# Reading a Binder Interface on a Winged Helix-Turn-Helix Regulator

## The target and its site

The target is a winged helix-turn-helix transcriptional regulator from Ectothiorhodospiraceae, possibly one domain of the full protein. Proteins of this family bind DNA to control genes. The binder is a small protein of 64 residues. Every structure and every outcome below is computed; nothing has been measured in a laboratory.

Target sequence: MSPPLEKDASRGTMSEPLQQFLTYRLACVQARLNRQARRILSRNFGITLNEWRVLALVADSKETSSRSLTEISTMDKGLVSRTIKALVKAGLLQGRANAADHRQYLWSPTPKGRVLYEAALPVMRKRQRYLRASLSQAQLHHLQSALSALEAAAEKTDF

Starting binder sequence: SFRGMVMYMLATVDGVNSGKINLAQLKKIVEDLEKKMKKTDSEGLKAVFRALKRHYDDVKAAAQ

Computed backbone of the complex, before any changes:
């Protein structure tokens, strides 16, 4: 016989609207922040947010494999692959076979991709400064600590 | 405008890569842009120009 459902005293959780759940609030904030970034990147540079993320990660390294991009970006493999293809089609990334592992491509910016990255980076850095300035130092410290705690909590499903 | 200047510099790179802009034309474009960069306070435009200038230097060196 399976044990009954958890019987803790979650009175506040049962009365709490879904819109007040931490997970819902975080998703909404992320969606709004992503919308802002998409508008800035589209209006000024004609690229998507995912294209910016991949281009920036590649430009920040000498050469980067698709496997490394998947690991670093937290994007799934399919999205990384489609984003790389879009960047190649736009002339922003170039690839070469990895001499040590022929199944793997190494990605680097084209000259056009480097120019675009250098143009977008200060705009995105200004956005970051604006967002940080919208928070007090105490708020920023508490936010960073809270995010770390949630990341750790997210590792468990047997609560 | 900022976007207009960025798009111009990107189009210049495209033109060099396609062969539509030769080395003499690229030199002229870079020289004209360098003068404009001295008059602007835009860190973004200066960074884009430096990337274009590096590409020009590489193309020039390869043609030597």
């Amino acid at each position: 016989m399976s044990p009954p459902l958890e019987k803790d005293a979650s009175r506040g959780t049962m009365s709490e609207p879904l819109q007040q759940f931490l997970t819902y609030r975080l998703a909404c904030v992320q969606a709004r922040l992503n919308r802002q970034a998409r508008r800035i990147l589209s209006r000024n540079f004609g690229i998507t947010l995912n294209e910016w993320r991949v281009l920036a990660l590649v430009a920040d390294s000498k050469e980067t494999s698709s496997r490394s991009l998947t690991e670093i970006s937290t994007m799934d493999k399919g999205l990384v692959s489609r984003t790389i293809k879009a960047l190649v089609k736009a002339g922003l990334l170039q690839g070469r076979a990895n001499a040590a592992d022929h199944r793997q491509y190494l990605w680097s910016p084209t000259p056009k991709g480097r120019v675009l990255y250098e143009a977008a980076l200060p705009v995105m850095r200004k956005r970051q400064r604006y967002l940080r300035a919208s928070l007090s130092q105490a708020q920023l410290h508490h936010l960073q600590s809270a995010l770390s705690a949630l990341e750790a909590a997210a590792e468990k499903t047997d609560f | 405008s900022f976007r207009g200047m960025v798009m111009y510099m990107l189009a210049t790179v495209d033109g060099v890569n396609s062969g539509k802009i030769n080395l003499a034309q690229l030199k002229k474009i870079v020289e004209d842009l360098e003068k404009k960069m001295k008059k602007t306070d835009s860190e973004g435009l200066k960074a884009v120009f430096r990337a274009l200038k590096r590409h020009y230097d590489d193309v020039k060196a390869a043609a030597q």

The site on the target is mostly helical. One part runs from Arg43 to Phe45, with Gly46 in the adjoining loop. The other runs from Pro111 to Val123 and offers greasy residues such as Val115, Leu116 and Ala119, alongside the charged Lys112, Arg114 and Glu118. The starting binder has no pose on this surface that can be modelled with assurance. It serves as the first current lead, and each design is compared with the lead of its moment.

## The binder's first helix, near Lys112

Q: Asp14 sits in the binder's first helix. The substitution Asp14Gln swaps its negative charge for a neutral, polar side chain of greater length. How does the design compare with the starting binder?

A: It is a poorer predicted binder, so the starting binder remains the current lead. Neither version gives a dependable pose, so there are no contacts to explain the drop.

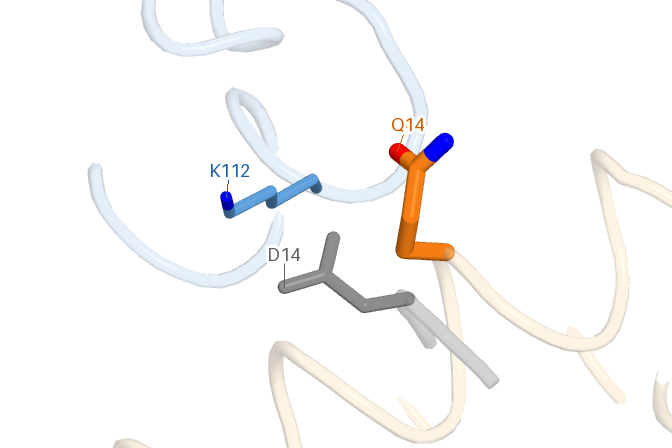
Close-up of Asp14Gln, with the old side chain in gray, the new one in orange and the target's Lys112 in blue. The close-ups each come from a single predicted structure, whose polar contacts are dashed; some don't hold up in repeat predictions, and the text doesn't count them.

Q: Asp14Tyr, made on the same lead, puts a large aromatic ring at that position instead. What becomes of the prediction?

A: This design is expected to be a weaker binder than the lead, which stays unchanged. Again no trustworthy pose exists before or after, and the cause stays open.

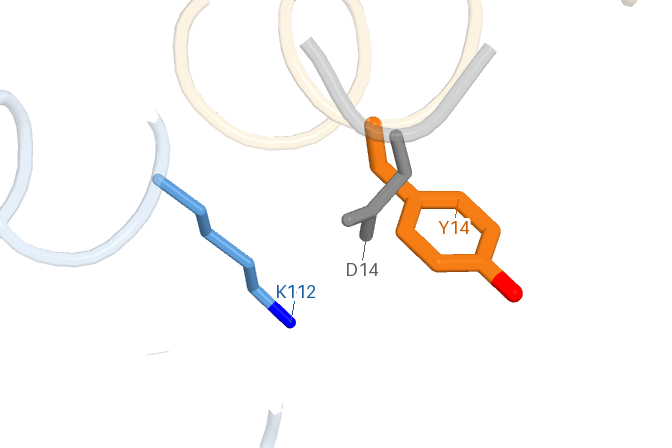
Close-up of Asp14Tyr, with the target's Lys112 drawn.

## The binder's third helix, from Pro111 to Ala119

Q: His55 lies in the binder's third helix. His55Phe replaces a polar ring with a purely nonpolar one. Does the starting binder keep its place?

A: No. The design is a far better predicted binder and becomes the current lead, carrying Phe55 forward. A pose can now be modelled, and in it Phe55 rests against the target's Pro111 and Val115. A likely reason is that a greasy side chain suits these two nonpolar residues better than histidine does.

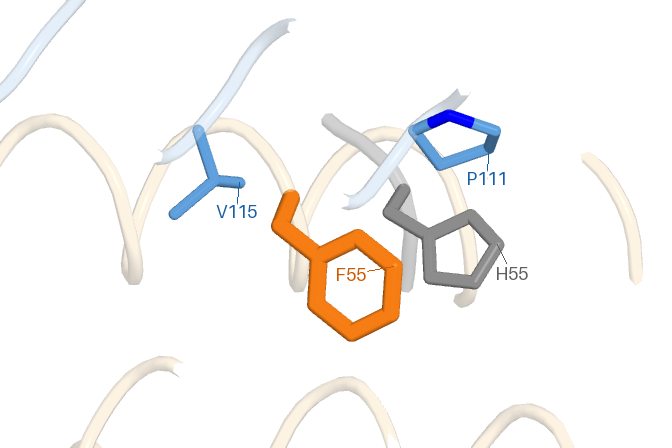
Close-up of His55Phe, with the target's Pro111 and Val115 drawn.

Q: Val48 is also in the third helix. With Phe55 in place, Val48Tyr exchanges a compact side chain for a bulky ring carrying a hydroxyl group. What does the model predict?

A: The design is expected to be a much weaker binder, and the Phe55 lead stands. In that lead Val48 only grazes the target's Ala119; with Tyr48 the dependable pose is gone altogether. Tyrosine's size is a plausible culprit, though without a pose this cannot be checked.

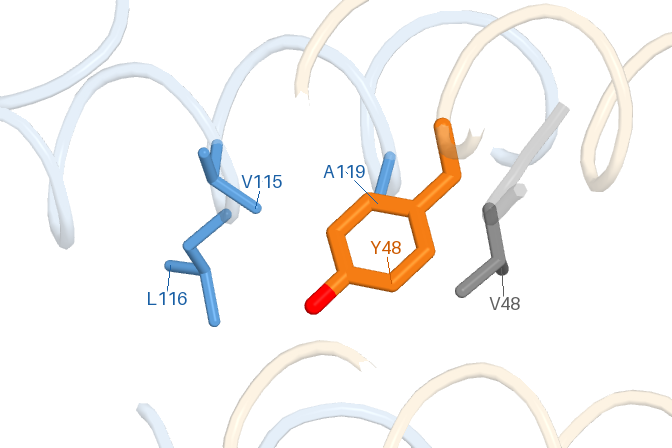
Close-up of Val48Tyr, with the target's Val115, Leu116 and Ala119 drawn.

Q: Two substitutions now arrive together on the Phe55 lead: Val48Gly, which removes the side chain in the third helix, and Ala24Lys, which adds a positive charge in the second. How does the pair fare?

A: Together they make a far better predicted binder, and both join Phe55 in the current lead. Lys24, like Ala24 before it, has no lasting contact with the target. Gly48 lightly touches the target's Val115, Glu118 and Ala119, where Val48 brushed only Ala119. Elsewhere, the binder's Leu10 gains Val115, Val13 moves from Val115 to Pro111, and Glu43 reaches Pro122, while Met9 loses Val115 and Ala47 loses Pro122. Glycine's small size may let the helix sit closer, but the two substitutions are not separated, so neither can claim the gain.

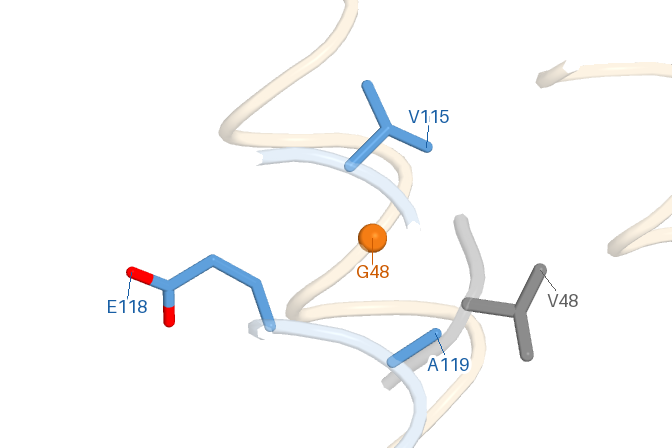
Close-up of Val48Gly, with the target's Val115, Glu118 and Ala119 drawn.

Q: On this new lead, Gly44Met adds a long, greasy side chain to the third helix, and Phe55Trp enlarges the ring further along it. Is the combination an improvement?

A: It is a poorer predicted binder, and the lead keeps Gly44 and Phe55. Met44 gains firm contact with the target's Phe45, Ala119 and Val123, where Gly44 merely skims Glu118, Ala119 and Pro122. Trp55 stays against Pro111, as Phe55 does. Meanwhile the binder's Phe2 loses Asn44, Phe45 and Val123. Perhaps the bulk of Met44 displaces Phe2 from shared ground, but the effects of the two substitutions cannot be told apart.

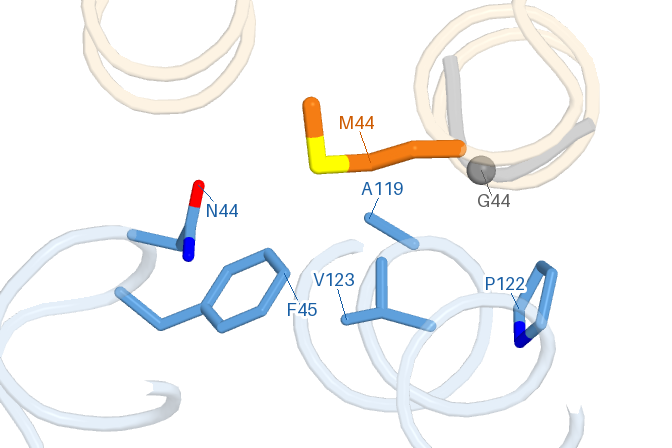
Close-up of Gly44Met, with the target's Asn44, Phe45, Ala119, Pro122 and Val123 drawn.

## The first helix again, from Lys112 to Phe45

Q: Leu10 and Asp14 both belong to the binder's first helix. Leu10Ala trims a greasy side chain, while Asp14Asn removes a charge. What happens when both are made at once?

A: The design is expected to be a much weaker binder, so the lead is unchanged. Leu10 lies against the target's Lys112, Val115 and Leu116, but Ala10 keeps only Lys112. Asp14 forms a salt bridge with Lys112, whereas Asn14 still touches that lysine without the charge pairing. Lost nonpolar contact and lost charge attraction could each contribute, in proportions this design cannot reveal.

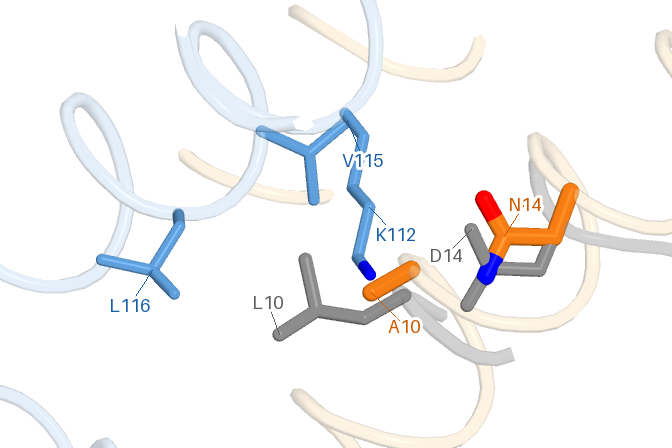
Close-up of Leu10Ala and Asp14Asn, with the target's Lys112, Val115 and Leu116 drawn.

Q: Val6Trp in the first helix and Gly48Trp in the third introduce two large aromatic side chains together. Does the extra surface pay off?

A: The pair gives a far poorer predicted binder, and neither tryptophan is kept. New contacts are plentiful: Trp6 meets the target's Asn44, Phe45 and Gly46, Trp48 meets Phe45, Val115, Leu116 and Ala119, and each side chain hydrogen-bonds to the backbone of Asn44. Yet the whole pose shifts, and Phe2 and Met7 of the binder lose their hold on Phe45. The likely problem is bulk that the earlier arrangement cannot house, though which tryptophan matters more is unknown.

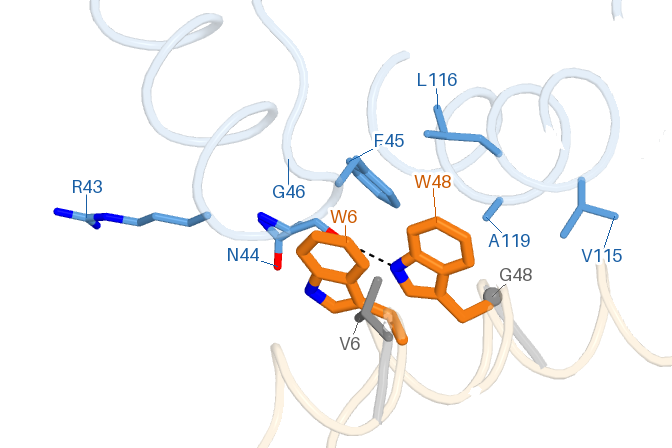
Close-up of Gly48Trp and Val6Trp, the old binder laid onto the new pose, with the target's Arg43, Asn44, Phe45, Gly46, Val115, Leu116 and Ala119 drawn.

Q: Val13, in the first helix, is replaced on its own by a much larger side chain in Val13Trp. Where does that leave the design?

A: It is a poorer predicted binder than the current lead, which keeps Val13. Both valine and tryptophan sit against the target's Pro111 and Lys112, so the listed contacts do not account for the decline. Tryptophan's size may be awkward here, but that is only a guess.

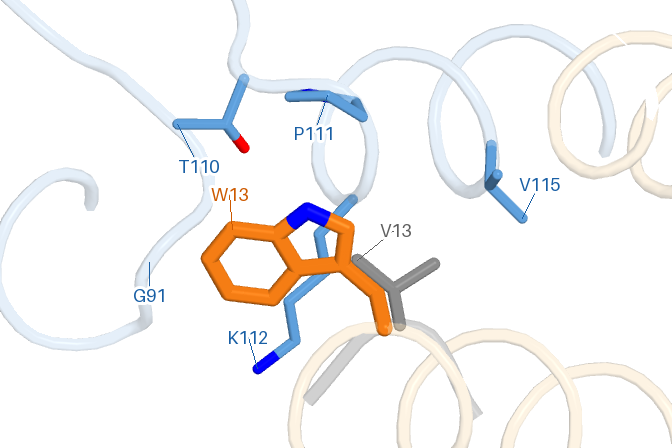
Close-up of Val13Trp, with the target's Gly91, Thr110, Pro111, Lys112 and Val115 drawn.

## Both helices around Val115 and Glu118

Q: Ala51 is in the third helix, near target residues of opposite charge. Ala51Glu gives it a negative side chain. What is the predicted effect?

A: Essentially none: the design is level with the current lead, which stays as it is. Both residues contact the target's Arg114, Val115 and Glu118. Glu51 adds a salt bridge with Arg114 but also brings its negative charge close to that of Glu118, and Val13 loses Pro111. Attraction and repulsion may roughly cancel.

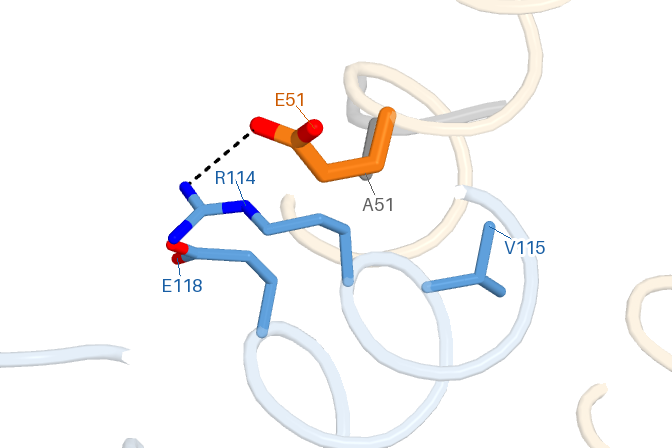
Close-up of Ala51Glu, with the target's Arg114, Val115 and Glu118 drawn.

Q: Leu10Glu and Val13Arg put opposite charges at two nonpolar positions in the first helix. How does the lead's rival perform?

A: It is expected to be a far weaker binder, and the lead retains Leu10 and Val13. Glu10 scarcely reaches the target's Lys112 and gives up Val115 and Leu116, while Arg13 has no lasting contact at all, losing Pro111 and Lys112. The binder's Phe2 also moves, trading Asn44 and Val123 for Val115 and Ala119. Swapping greasy side chains for charged ones probably costs nonpolar contact, but the shares of the two are not resolved.

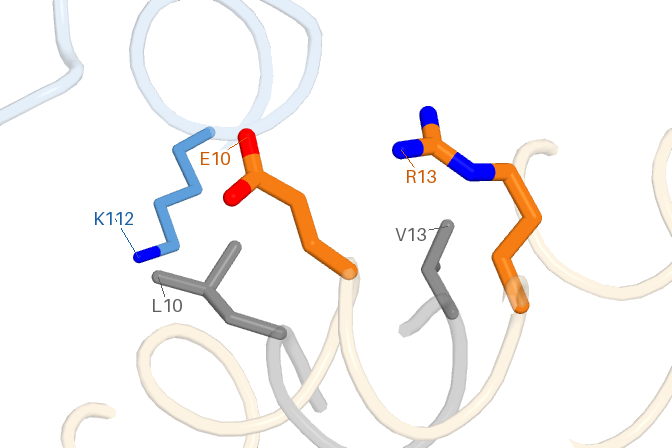
Close-up of Leu10Glu and Val13Arg, the old binder laid onto the new pose, with the target's Lys112 drawn.

Q: Glu34Lys reverses a charge in the second helix, and Gly48Leu places a greasy side chain in the third. Does the design overtake the lead?

A: Far from it; this is a much poorer predicted binder, and Glu34 and Gly48 stay. Residue 34 has no lasting contact with the target in either form. Leu48 presses on Ala119, but Phe2 loses Val123, Met7 loses Phe45 and Glu43 loses Pro122. The added size at position 48 may disturb its neighbors, although Glu34Lys cannot be excluded as a contributor.

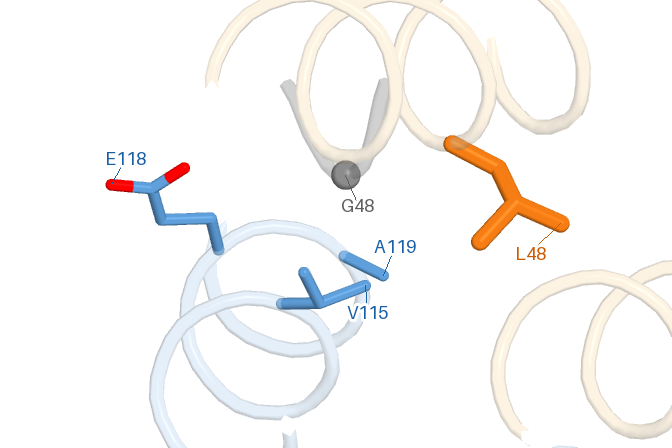
Close-up of Gly48Leu, with the target's Val115, Glu118 and Ala119 drawn.

## The third helix, from Pro122 back to Pro111

Q: Glu43Asp shortens an acidic side chain near one end of the third helix, while Leu52Tyr adds a ring further along. What does the pair do?

A: It matches the current lead in predicted binding, so nothing is carried forward. Asp43 keeps the contact that Glu43 makes with the target's Pro122. Tyr52 touches Val115 more fully than Leu52 does, and Met9 gains Val115 too, but Val13 loses Pro111. These gains and losses may balance.

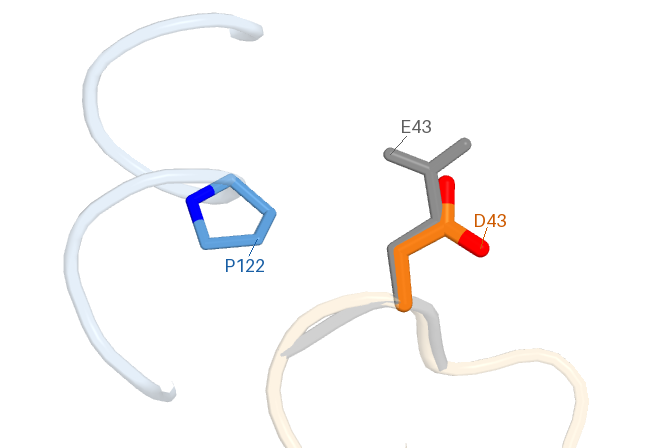
Close-up of Glu43Asp, with the target's Pro122 drawn.

Q: Phe55Leu asks whether the third helix needs an aromatic ring at this position, or only a nonpolar side chain. Which does the prediction suggest?

A: The design is about as strong a predicted binder as the lead, which keeps Phe55. Leucine rests against the target's Pro111 just as phenylalanine does. Nonpolar character therefore seems to matter more here than aromaticity.

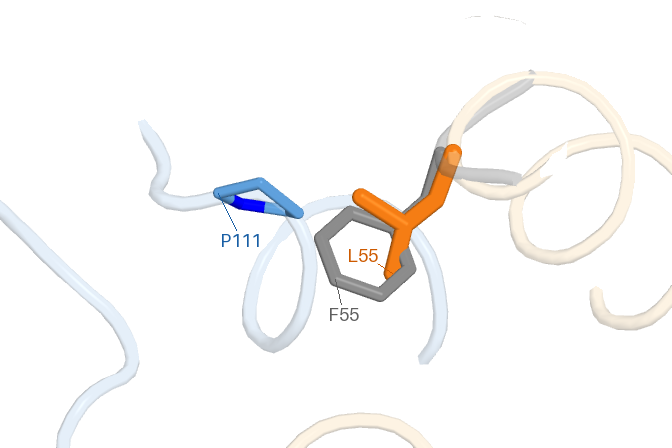
Close-up of Phe55Leu, with the target's Pro111 drawn.

Q: Leu52Ile changes only the shape of a greasy side chain in the third helix. Is the difference felt?

A: Hardly; predicted binding is unchanged, and the lead retains Leu52. Both versions just graze the target's Val115, and Met9 picks up a contact with the same residue. So light a touch probably leaves little to gain or lose.

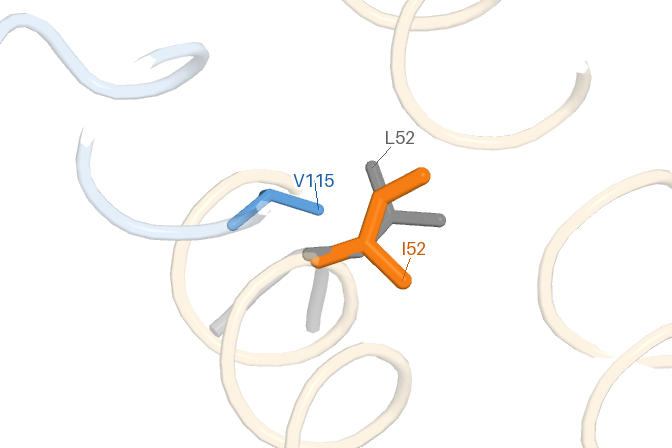
Close-up of Leu52Ile, with the target's Val115 drawn.

Q: Glu43Ile trades a negative charge for a nonpolar side chain beside the target's Pro122. Does the proline reward it?

A: Not noticeably: the design is expected to bind about as well as the current lead, which stays put. Both side chains lie against Pro122, which may be why the exchange makes so little difference.

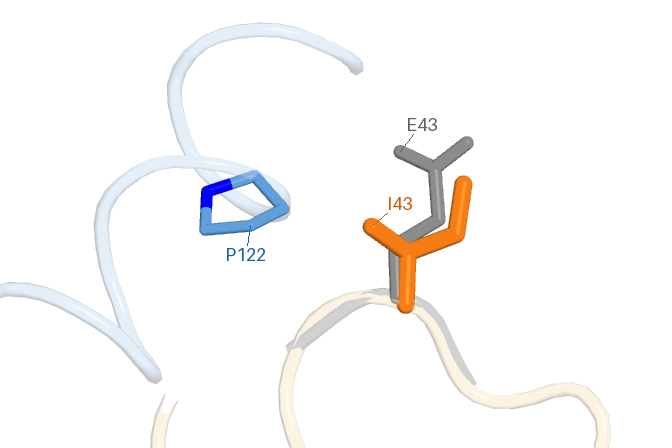
Close-up of Glu43Ile, with the target's Pro122 drawn.

Q: Leu10His makes a first-helix position polar, and Glu43Arg reverses a charge in the third helix. How do they fare as a pair?

A: They give a poorer predicted binder, and the lead holds. His10 keeps Leu10's contacts with the target's Lys112, Val115 and Leu116 and adds a hydrogen bond to the backbone of Lys112. Arg43 of the binder still meets Pro122 but lies near the like charge of the target's Arg129. Met7 also loses Phe45, and Val13 loses Pro111. A polar ring may suit this greasy patch less well than leucine, but the pair leaves the blame unassigned.

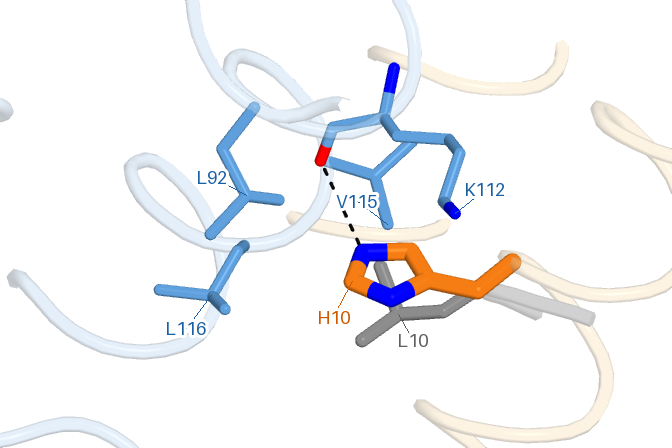
Close-up of Leu10His, with the target's Leu92, Lys112, Val115 and Leu116 drawn.

Q: Glu43Lys, made alone, also reverses the charge at position 43. What is its predicted effect?

A: The design is on a par with the lead, which is not replaced. Lys43 keeps the contact with the target's Pro122 despite sitting near the positive Arg129. The nearby like charge evidently carries little predicted cost.

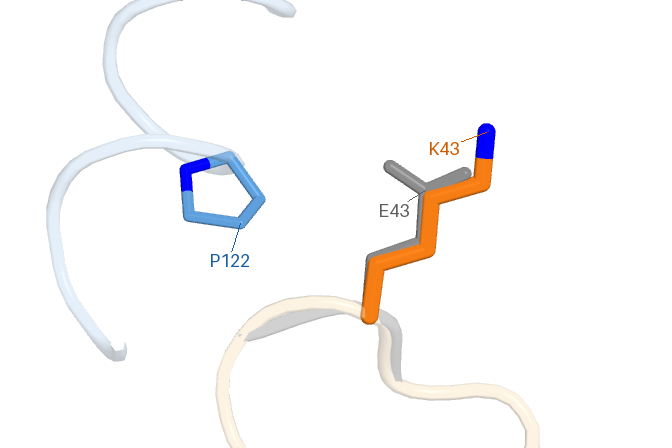
Close-up of Glu43Lys, with the target's Pro122 drawn.

The best design overall is therefore the lead carrying His55Phe, Ala24Lys and Val48Gly, a far better predicted binder than the starting one.

Final binder sequence: SFRGMVMYMLATVDGVNSGKINLKQLKKIVEDLEKKMKKTDSEGLKAGFRALKRFYDDVKAAAQ

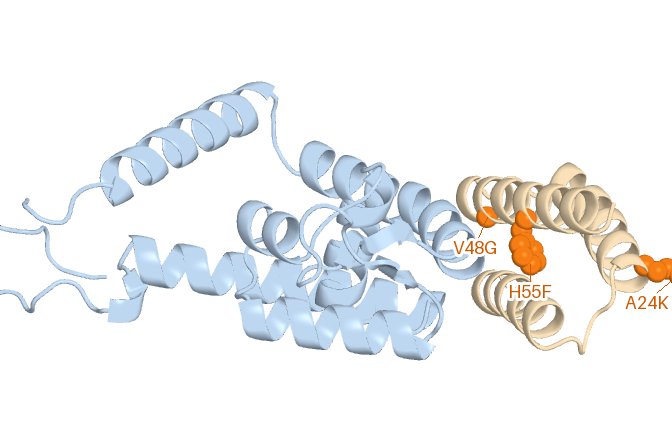
The whole final complex, with the target in pale blue, the binder in pale orange and the side chains that differ from the start as orange spheres.

## What this target wants from a binder

The predictions favor a binder whose first and third helices carry the interface. In the first, Leu10 covers the target's Lys112, Val115 and Leu116. A nonpolar side chain of leucine's size looks best there, since alanine, glutamate and histidine all appear in poorer designs, though each came with a partner. Val13 should stay modest in size: tryptophan alone is poorer, and arginine appears in a far poorer pair. An acid at position 14 suits Lys112, and none of the three replacements tried there accompanies a gain. Phe2, Val6 and Met7 cover the target's Phe45, and designs that disturb these contacts often do worse.

In the third helix, position 55 wants a nonpolar side chain against Pro111. Phenylalanine and leucine serve equally, histidine is far poorer, and tryptophan is unsettled because it was tried only alongside Gly44Met. Position 48 is best kept small: tyrosine alone is much poorer than valine, and tryptophan and leucine both appear in far poorer pairs. Glycine's own benefit remains tied to Ala24Lys.

Other positions are forgiving. Position 43 accepts acidic, nonpolar or lysine side chains beside Pro122, position 51 takes alanine or glutamate, and position 52 takes leucine or isoleucine. The main things to avoid are bulk where the helix runs close to the target and charge where its surface is greasy. New contacts alone are no guarantee, because several designs gain them and are still predicted to bind less well.